Target, an NYN domain-containing protein from Burkholderiales: MQNPFITAPRLAVLIDAENISPAWSAQLMAQVAERGAATIRRAYADWTSPYLASWKKPLNALAIRPCQQFNYTRRKNATDSALIMDAMELLHARERRVDGFCIVSSDSDYTGLAGRIREQGLLIYGYGKQDTAASFVAACHAFMFLDAATDAVAHMD

Starting design, a 66-residue minibinder: SDFMVIDFDADNMDTEERRERYKRMLRAAEAELASGSAGRRRSRSLRRRRRTLRKIIRVLRIKLAQ

The predicted pose of the binder on its target:
């Protein structure tokens, strides 16, 4: 139980849904809750993609806002840019609403964002697969490896 | 499941305490990798754990180099 005289950190949960399976979403949010209150919950993707249809139910059930980014190039899209811009807006808002960030992705491009968050004295937690760049993992206060989804499914069978 | 959660800087530690913690974590991870049997095959779950341990070792070395 948290100390009742200390308010839990307010956390922005920013999910690069192009890189993360919705099968992990409930476990992910449970682990975030161990760190603080997930007051902002956003998932970034091209939601017109049929490959992301399985996200629809978890987004609603977990109150995660789908942030739409059209994929105007081959497989590369603007989701990492949109995530970073939103994070920077939250980080530098005139009235800051968060005490930290939960960045859910395996993309090493978030190493710079993590550094900027730490420079402002805020918390940065990472969630991603085993192939997440060591530089991003090292920049986080804590990291959770999500690659056990295959084992979790096997145990449920 | 094999979810691994690693807390690097979550506690209120001074710089030297934190570096000593990283060194202990590094030694523990290295010891676990070294204790693996010489068997030819490993389970999928064990292979994933060992891969994750190697990643953690690399991260700890990065942190200790800073």
């Amino acid at each position: 139980m948290q100390n009742p005289f200390i308010t839990a950190p307010r956390l922005a949960v920013l999910i690069d849904a192009e890189n993360i399976s919705p099968a992990w979403s409930a476990q992910l949010m449970a682990q975030v809750a161990e760190r603080g209150a997930a007051t902002i919950r956003r998932a970034y993707a091209d939601w017109t993609s049929p490959y992301l249809a399985s996200w629809k139910k978890p987004l609603n059930a977990l109150a995660i806002r789908p942030c739409q980014q059209f994929n105007y190039t081959r497989r590369k899209n603007a989701t990492d840019s949109a995530l970073i811009m939103d994070a920077m807006e939250l980080l530098h808002a005139r009235e800051r609403r968060v005490d930290g960030f939960c960045i859910v992705s395996s993309d090493s491009d978030y190493t710079g964002l993590a550094g900027r968050i730490r420079e402002q004295g805020l918390l940065i937690y990472g969630y991603g697969k085993q192939d997440t760049a060591a530089s991003f993992v090292a920049a986080c206060h804590a990291f959770m490896f999500l690659d056990a989804a295959t084992d979790a499914v096997a145990h449920m069978d | 499941s094999d979810f691994m959660v690693i807390d690097f800087d979550a506690d209120n530690m001074d710089t030297e305490e934190r570096r000593e913690r990283y060194k202990r974590m590094l030694r523990a991870a290295e010891a676990e990798l070294a204790s693996g049997s010489a068997g030819r095959r490993r389970s999928r779950s064990l292979r994933r754990r060992r891969r994750t341990l190697r990643k953690i070792i690399r991260v700890l070395r990065i942190k200790l180099a800073q």

The site centres on the target strand running from A142 to L146. The binder lays its own strand alongside, with M4, I6 and the following loop pairing backbone to backbone with target F145, F143 and H141. Its second helix covers the neighbouring surface, from target Q130 to A138. All structures and binding outcomes here come from computation rather than measurement. Each variant is built on the best design so far, the parent, and mutations always refer to the binder.

Against the target, S45→K, K55→V and V59→D together make for a far worse predicted binder. S45 has no lasting contact, but K55 hydrogen-bonds to the backbone of target T132, and V59 nestles among target A134, V137 and A138. The variant cannot be placed reliably. Burying a carboxylate in that nonpolar patch is a plausible cause, as is losing the lysine, but their effects cannot be separated.

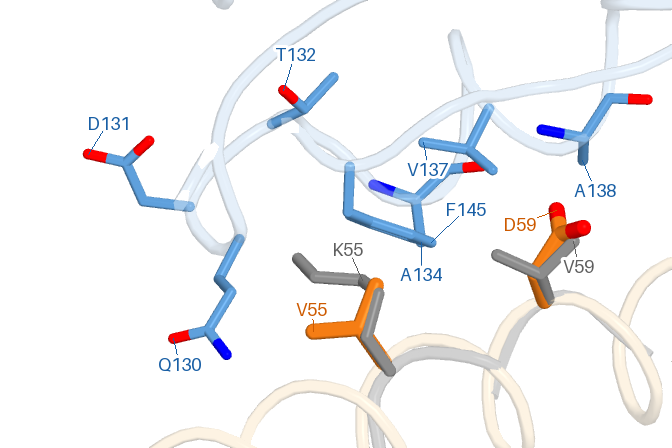
K55→V and V59→D overlaid on the parent's pose near target T132, A134 and V137, with old side chains gray, new ones orange and target residues blue. Here and below, any dashes link polar atoms that lie close in one sampled model; the text counts only contacts that most of the models share.

The predicted grip of the D2→G variant on the target neither tightens nor loosens appreciably. The aspartate only grazes target F145, D147 and A148, and the glycine only grazes target L146, so there seems little to lose here. The parent stays.

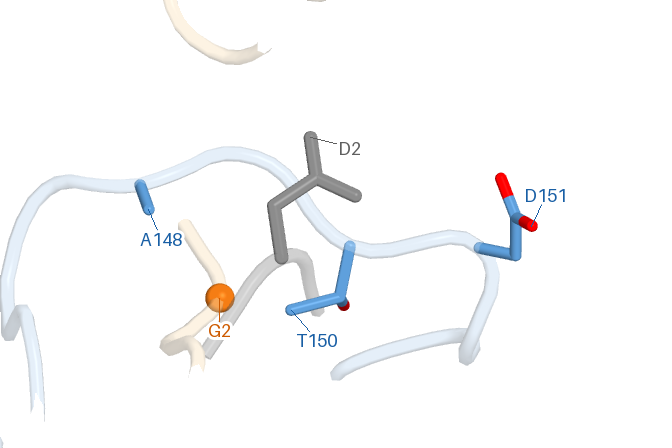
D2→G beside target A148, T150 and D151.

In the presence of I62→A, modelled binding appears diminished. I62 rests against target A134 and A138, and with alanine the binding mode becomes uncertain. Those target side chains are mere methyl groups, so the binder probably has to supply the bulk that closes the gap.

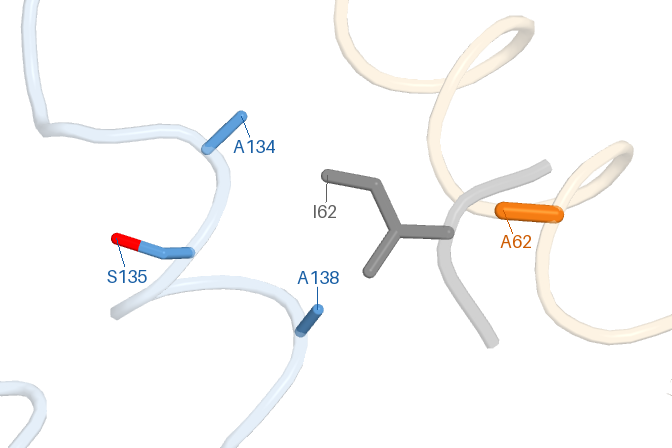
I62→A opposite target A134, S135 and A138.

Engineered into the parent, F3→Y, M4→L and F8→M greatly loosen predicted binding. F3 lies against target W24, Q27, M144 and L146, M4 pairs through its backbone with target F145, and F8 contacts target V137, H141 and A142. Each swap looks conservative, yet together they leave no dependable complex, and none can be blamed individually.

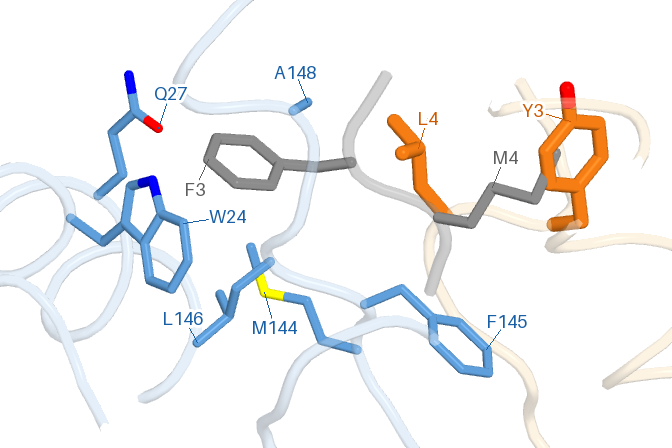
F3→Y and M4→L overlaid on the parent's pose, with target W24, Q27, M144 and F145.

If D2→N, F3→V and D7→Y are made, binding is expected to be far poorer. D2 is peripheral, but valine shortens the side chain facing target W24, and tyrosine cannot reproduce the salt bridge from D7 to target R35. Either loss could contribute, though the variant's placement is too uncertain to tell.

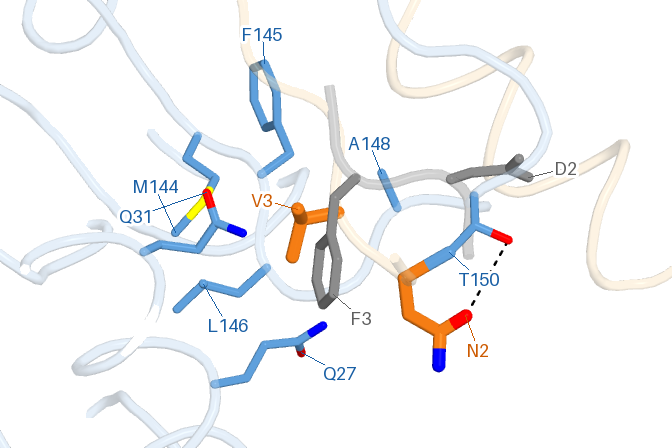
F3→V and D2→N near target Q27, M144, L146 and A148.

On its own, D7→F makes for a worse binder in the prediction. An uncharged ring replaces the carboxylate that pairs with target R35, and no well-defined complex emerges. With the mutation isolated, it is reasonable to infer that charge pairing serves this spot better than aromatic bulk.

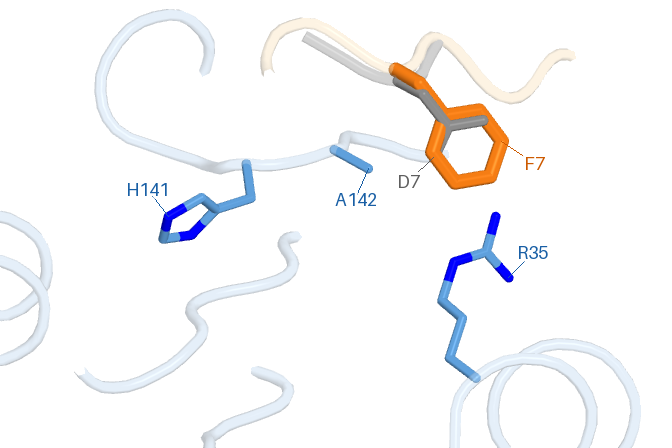
D7→F with target R35, H141 and A142.

The computed grip of the variant carrying F8→A, R44→F and R58→L loosens sharply. In the parent, R44 just brushes target T150, R58 leans on target A134, and F8 sits against target V137, H141 and A142. Stripping away the F8 ring is my first suspect, but there is no trustworthy pose to check that against.

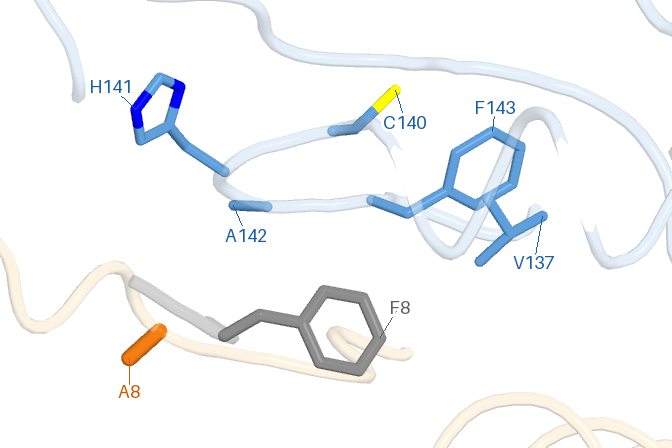
F8→A overlaid on the parent's pose, near target V137, H141 and F143.

With F3→L, R48→H and K63→E present, predicted binding appears greatly diminished, and the binder finds no settled position. Besides altering the contact with target W24, this set replaces R48, which lies against target Q130, and K63, which hydrogen-bonds to the backbone of target A138. Glutamate cannot donate that bond, and may also be unwelcome near the carbonyls at a helix end.

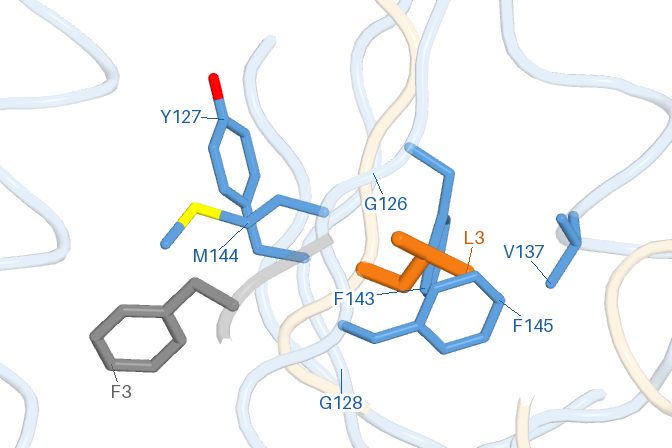
F3→L overlaid on the parent's pose, with target F143, M144 and F145.

Introduced alone into the parent, F3→L roughly preserves predicted binding. Leucine keeps the contact with target M144 while giving up those with W24, Q27 and L146, so the ring seems dispensable. The previous loss therefore probably stems from R48→H, K63→E or the combination. The leucine is not carried forward.

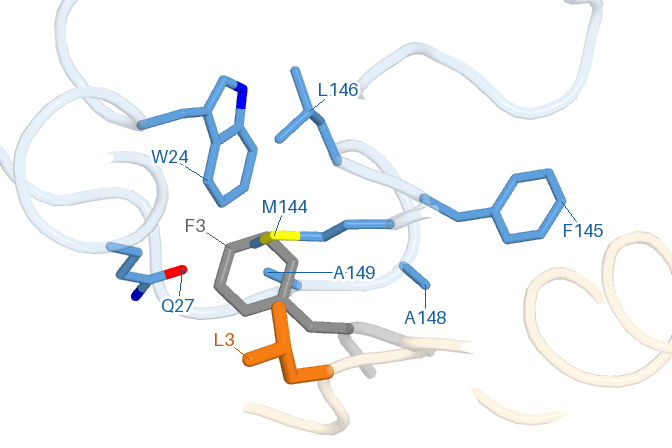
F3→L among target W24, Q27, M144 and L146.

If R58→E is made, binding is predicted to be better, and this variant becomes the parent. Glutamate leans on target A134 just as arginine does, while binder R48 loses a backbone hydrogen bond to target Q130. These contacts do not explain the gain. One possibility is that an acid eases repulsion within the binder's very basic helix, where K55 and R61 lie about a turn away.

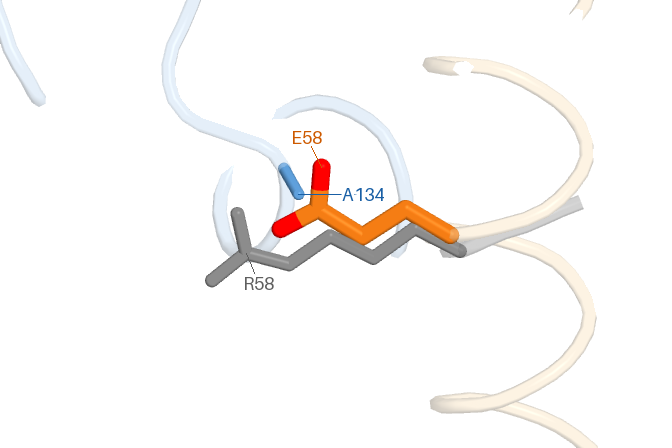
R58→E next to target A134.

On the new parent, D7→H, D9→E and K55→Q make for a much worse predicted binder, with no reliable docking geometry. D7 and D9 form salt bridges with target R35 and R118 respectively, and K55 reaches across target A134 and F145 to the T132 backbone. The mutations remove two charges and push another farther out, so several polar contacts may suffer at once.

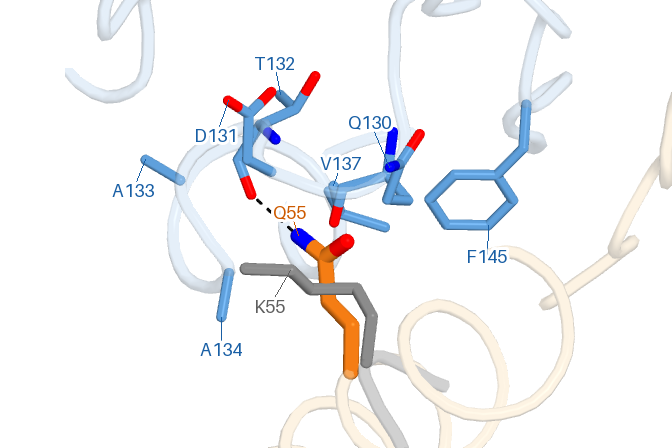
K55→Q with target T132, A134 and F145.

The modelled grip of the E58→A variant loosens. Where glutamate sits against target A134, alanine hardly reaches it. This suggests that the earlier gain involves something glutamate supplies, whether length or charge, beyond the mere removal of arginine.

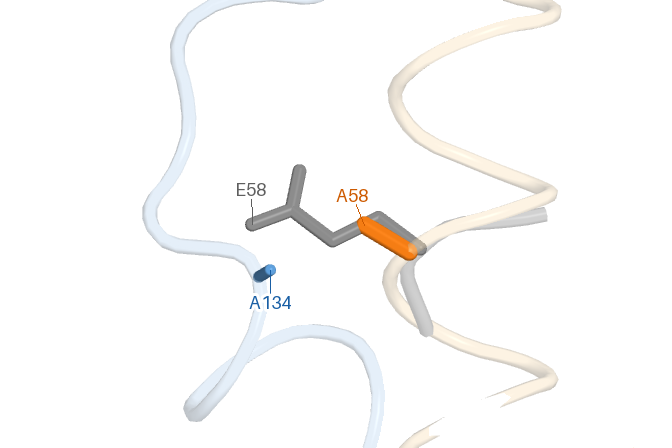
E58→A next to target A134.

In the presence of E58→D, computed binding appears diminished. Aspartate keeps the charge but only skims target A134, and the return of the backbone hydrogen bond between binder R48 and target Q130 does not make up the difference. Position 58 seems to want both reach and negative charge: arginine has the former, aspartate the latter, and alanine neither. E58 stays.

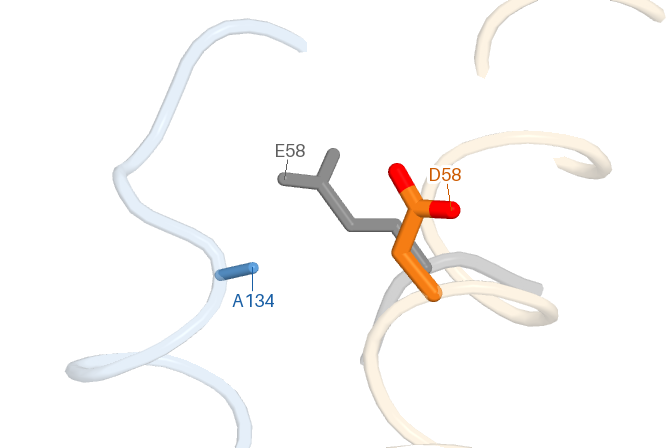
E58→D next to target A134.

Built into the parent, I6→D, D9→I and R51→L loosen predicted binding severely, leaving no credible pose. I6 pairs with the backbone of target F143, D9 engages target R118 and H141, and R51 touches target Q130. Aspartate is a poor strand former and isoleucine cannot make a salt bridge, so damage along the paired segment is plausible, although the individual costs are unknown.

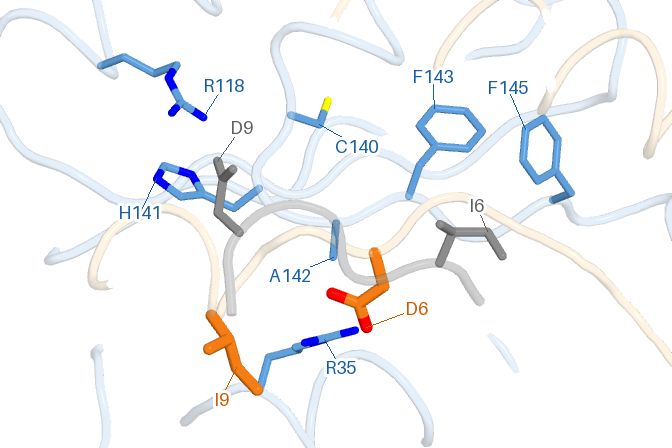
I6→D and D9→I overlaid on the parent's pose, with target R118, H141 and F143.

If R44→K is made, binding is expected to be comparable. Arginine makes only glancing contact with target D151, and lysine has no consistent partner. That fits a charge-preserving swap at the rim of the interface, and the parent is retained.

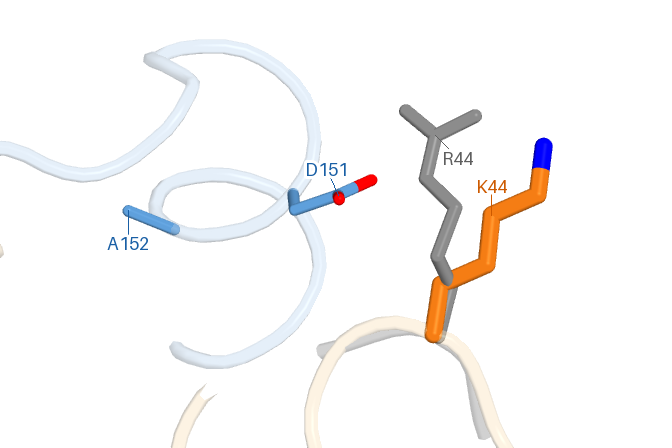
R44→K near target D151 and A152.

Against the target, F8→L makes for a better predicted binder, and it is carried forward. The backbone hydrogen bond with target H141 survives, while the side chain trades its contacts with target V137 and H141 for A138. Binder I6 also now settles against target F143. A smaller, still hydrophobic residue may let the neighbouring strand seat more closely.

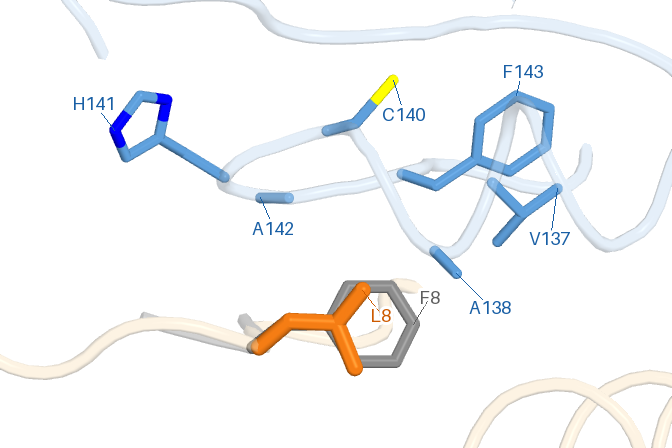
F8→L among target V137, A138, H141 and F143.

The predicted grip of the variant combining I6→F, S45→A and I56→M loosens drastically. F6 keeps its backbone pairing with target F143, but its side chain meets target V137 and F145 instead, and binder L8 also picks up V137. Residue 56 leaves target F145 for V153 and A154, while residue 45 loses its contact with target D151. The new ring may crowd the packing around target F145, though no variant tests it alone.

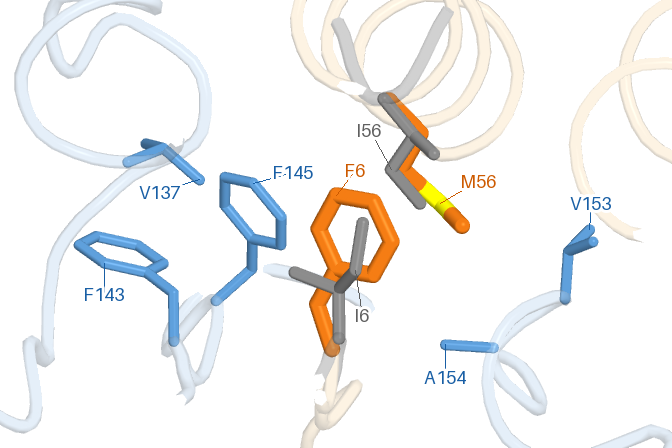
I6→F and I56→M with target V137, F143, F145, V153 and A154.

In the presence of S1→Q, D2→G and V5→I, modelled binding appears enhanced, and all three are kept. S1 scarcely meets target Q27, whereas Q1 lies against target W24. Position 2 goes from fleeting contacts to backbone hydrogen bonds with target D147 and A148. I5 retains valine's contact with target M144, adds Q31, and pairs with the backbone of A154. Binder F3 meanwhile exchanges target L146 for Q31 and gains a backbone bond to T150. The target's C-terminal tail seems to close around the binder strand, perhaps helped by glycine's flexibility. Still, D2→G alone is about neutral in the starting design, so the credit belongs to the set.

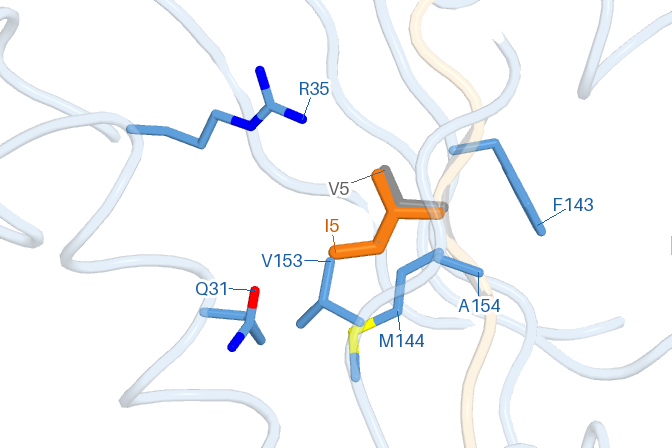
V5→I with target Q31, M144 and A154.

That variant is the best overall. It carries S1→Q, D2→G, V5→I, F8→L and R58→E, and is predicted to bind far better than the starting design, with a confidently modelled interface.

Final design: QGFMIIDLDADNMDTEERRERYKRMLRAAEAELASGSAGRRRSRSLRRRRRTLRKIIEVLRIKLAQ

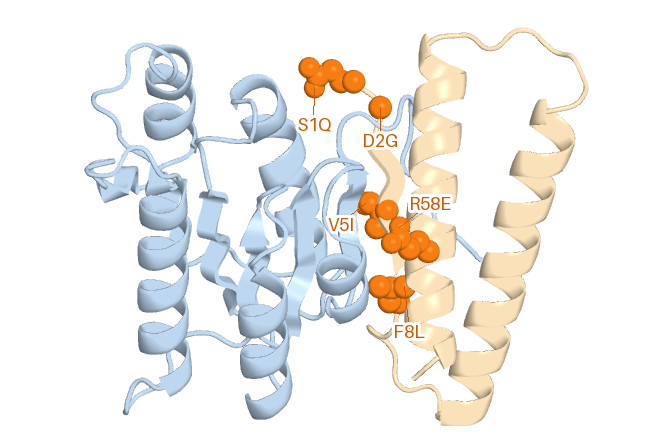
The whole final complex, with the target pale blue, the binder pale orange and side chains that differ from the start as orange spheres.

The predictions favor a binder whose strand and adjoining loop pair with the backbone of target H141, F143 and F145, and which also engages the target's tail. Along that segment they favor hydrophobic side chains of the right size: phenylalanine or leucine at 3, isoleucine at 6, leucine at 8, and Q1, G2 and I5 as a group. Aspartates at 7 and 9 complement target R35 and R118. On the binder helix, the favored design covers target F145 with I56 and the A134, V137 and A138 patch with V59 and I62, holds target backbone through K55 and K63, and has glutamate at 58. Position 44 accepts either arginine or lysine.

The clearest things to avoid, as predicted from single mutations, are an aromatic ring in place of D7, alanine at 62 and a short side chain at 58. Evidence from combined mutations also argues, less firmly, against acids at 6, 59 or 63, a bulky ring at 6, alanine at 8, and giving up D9 or K55.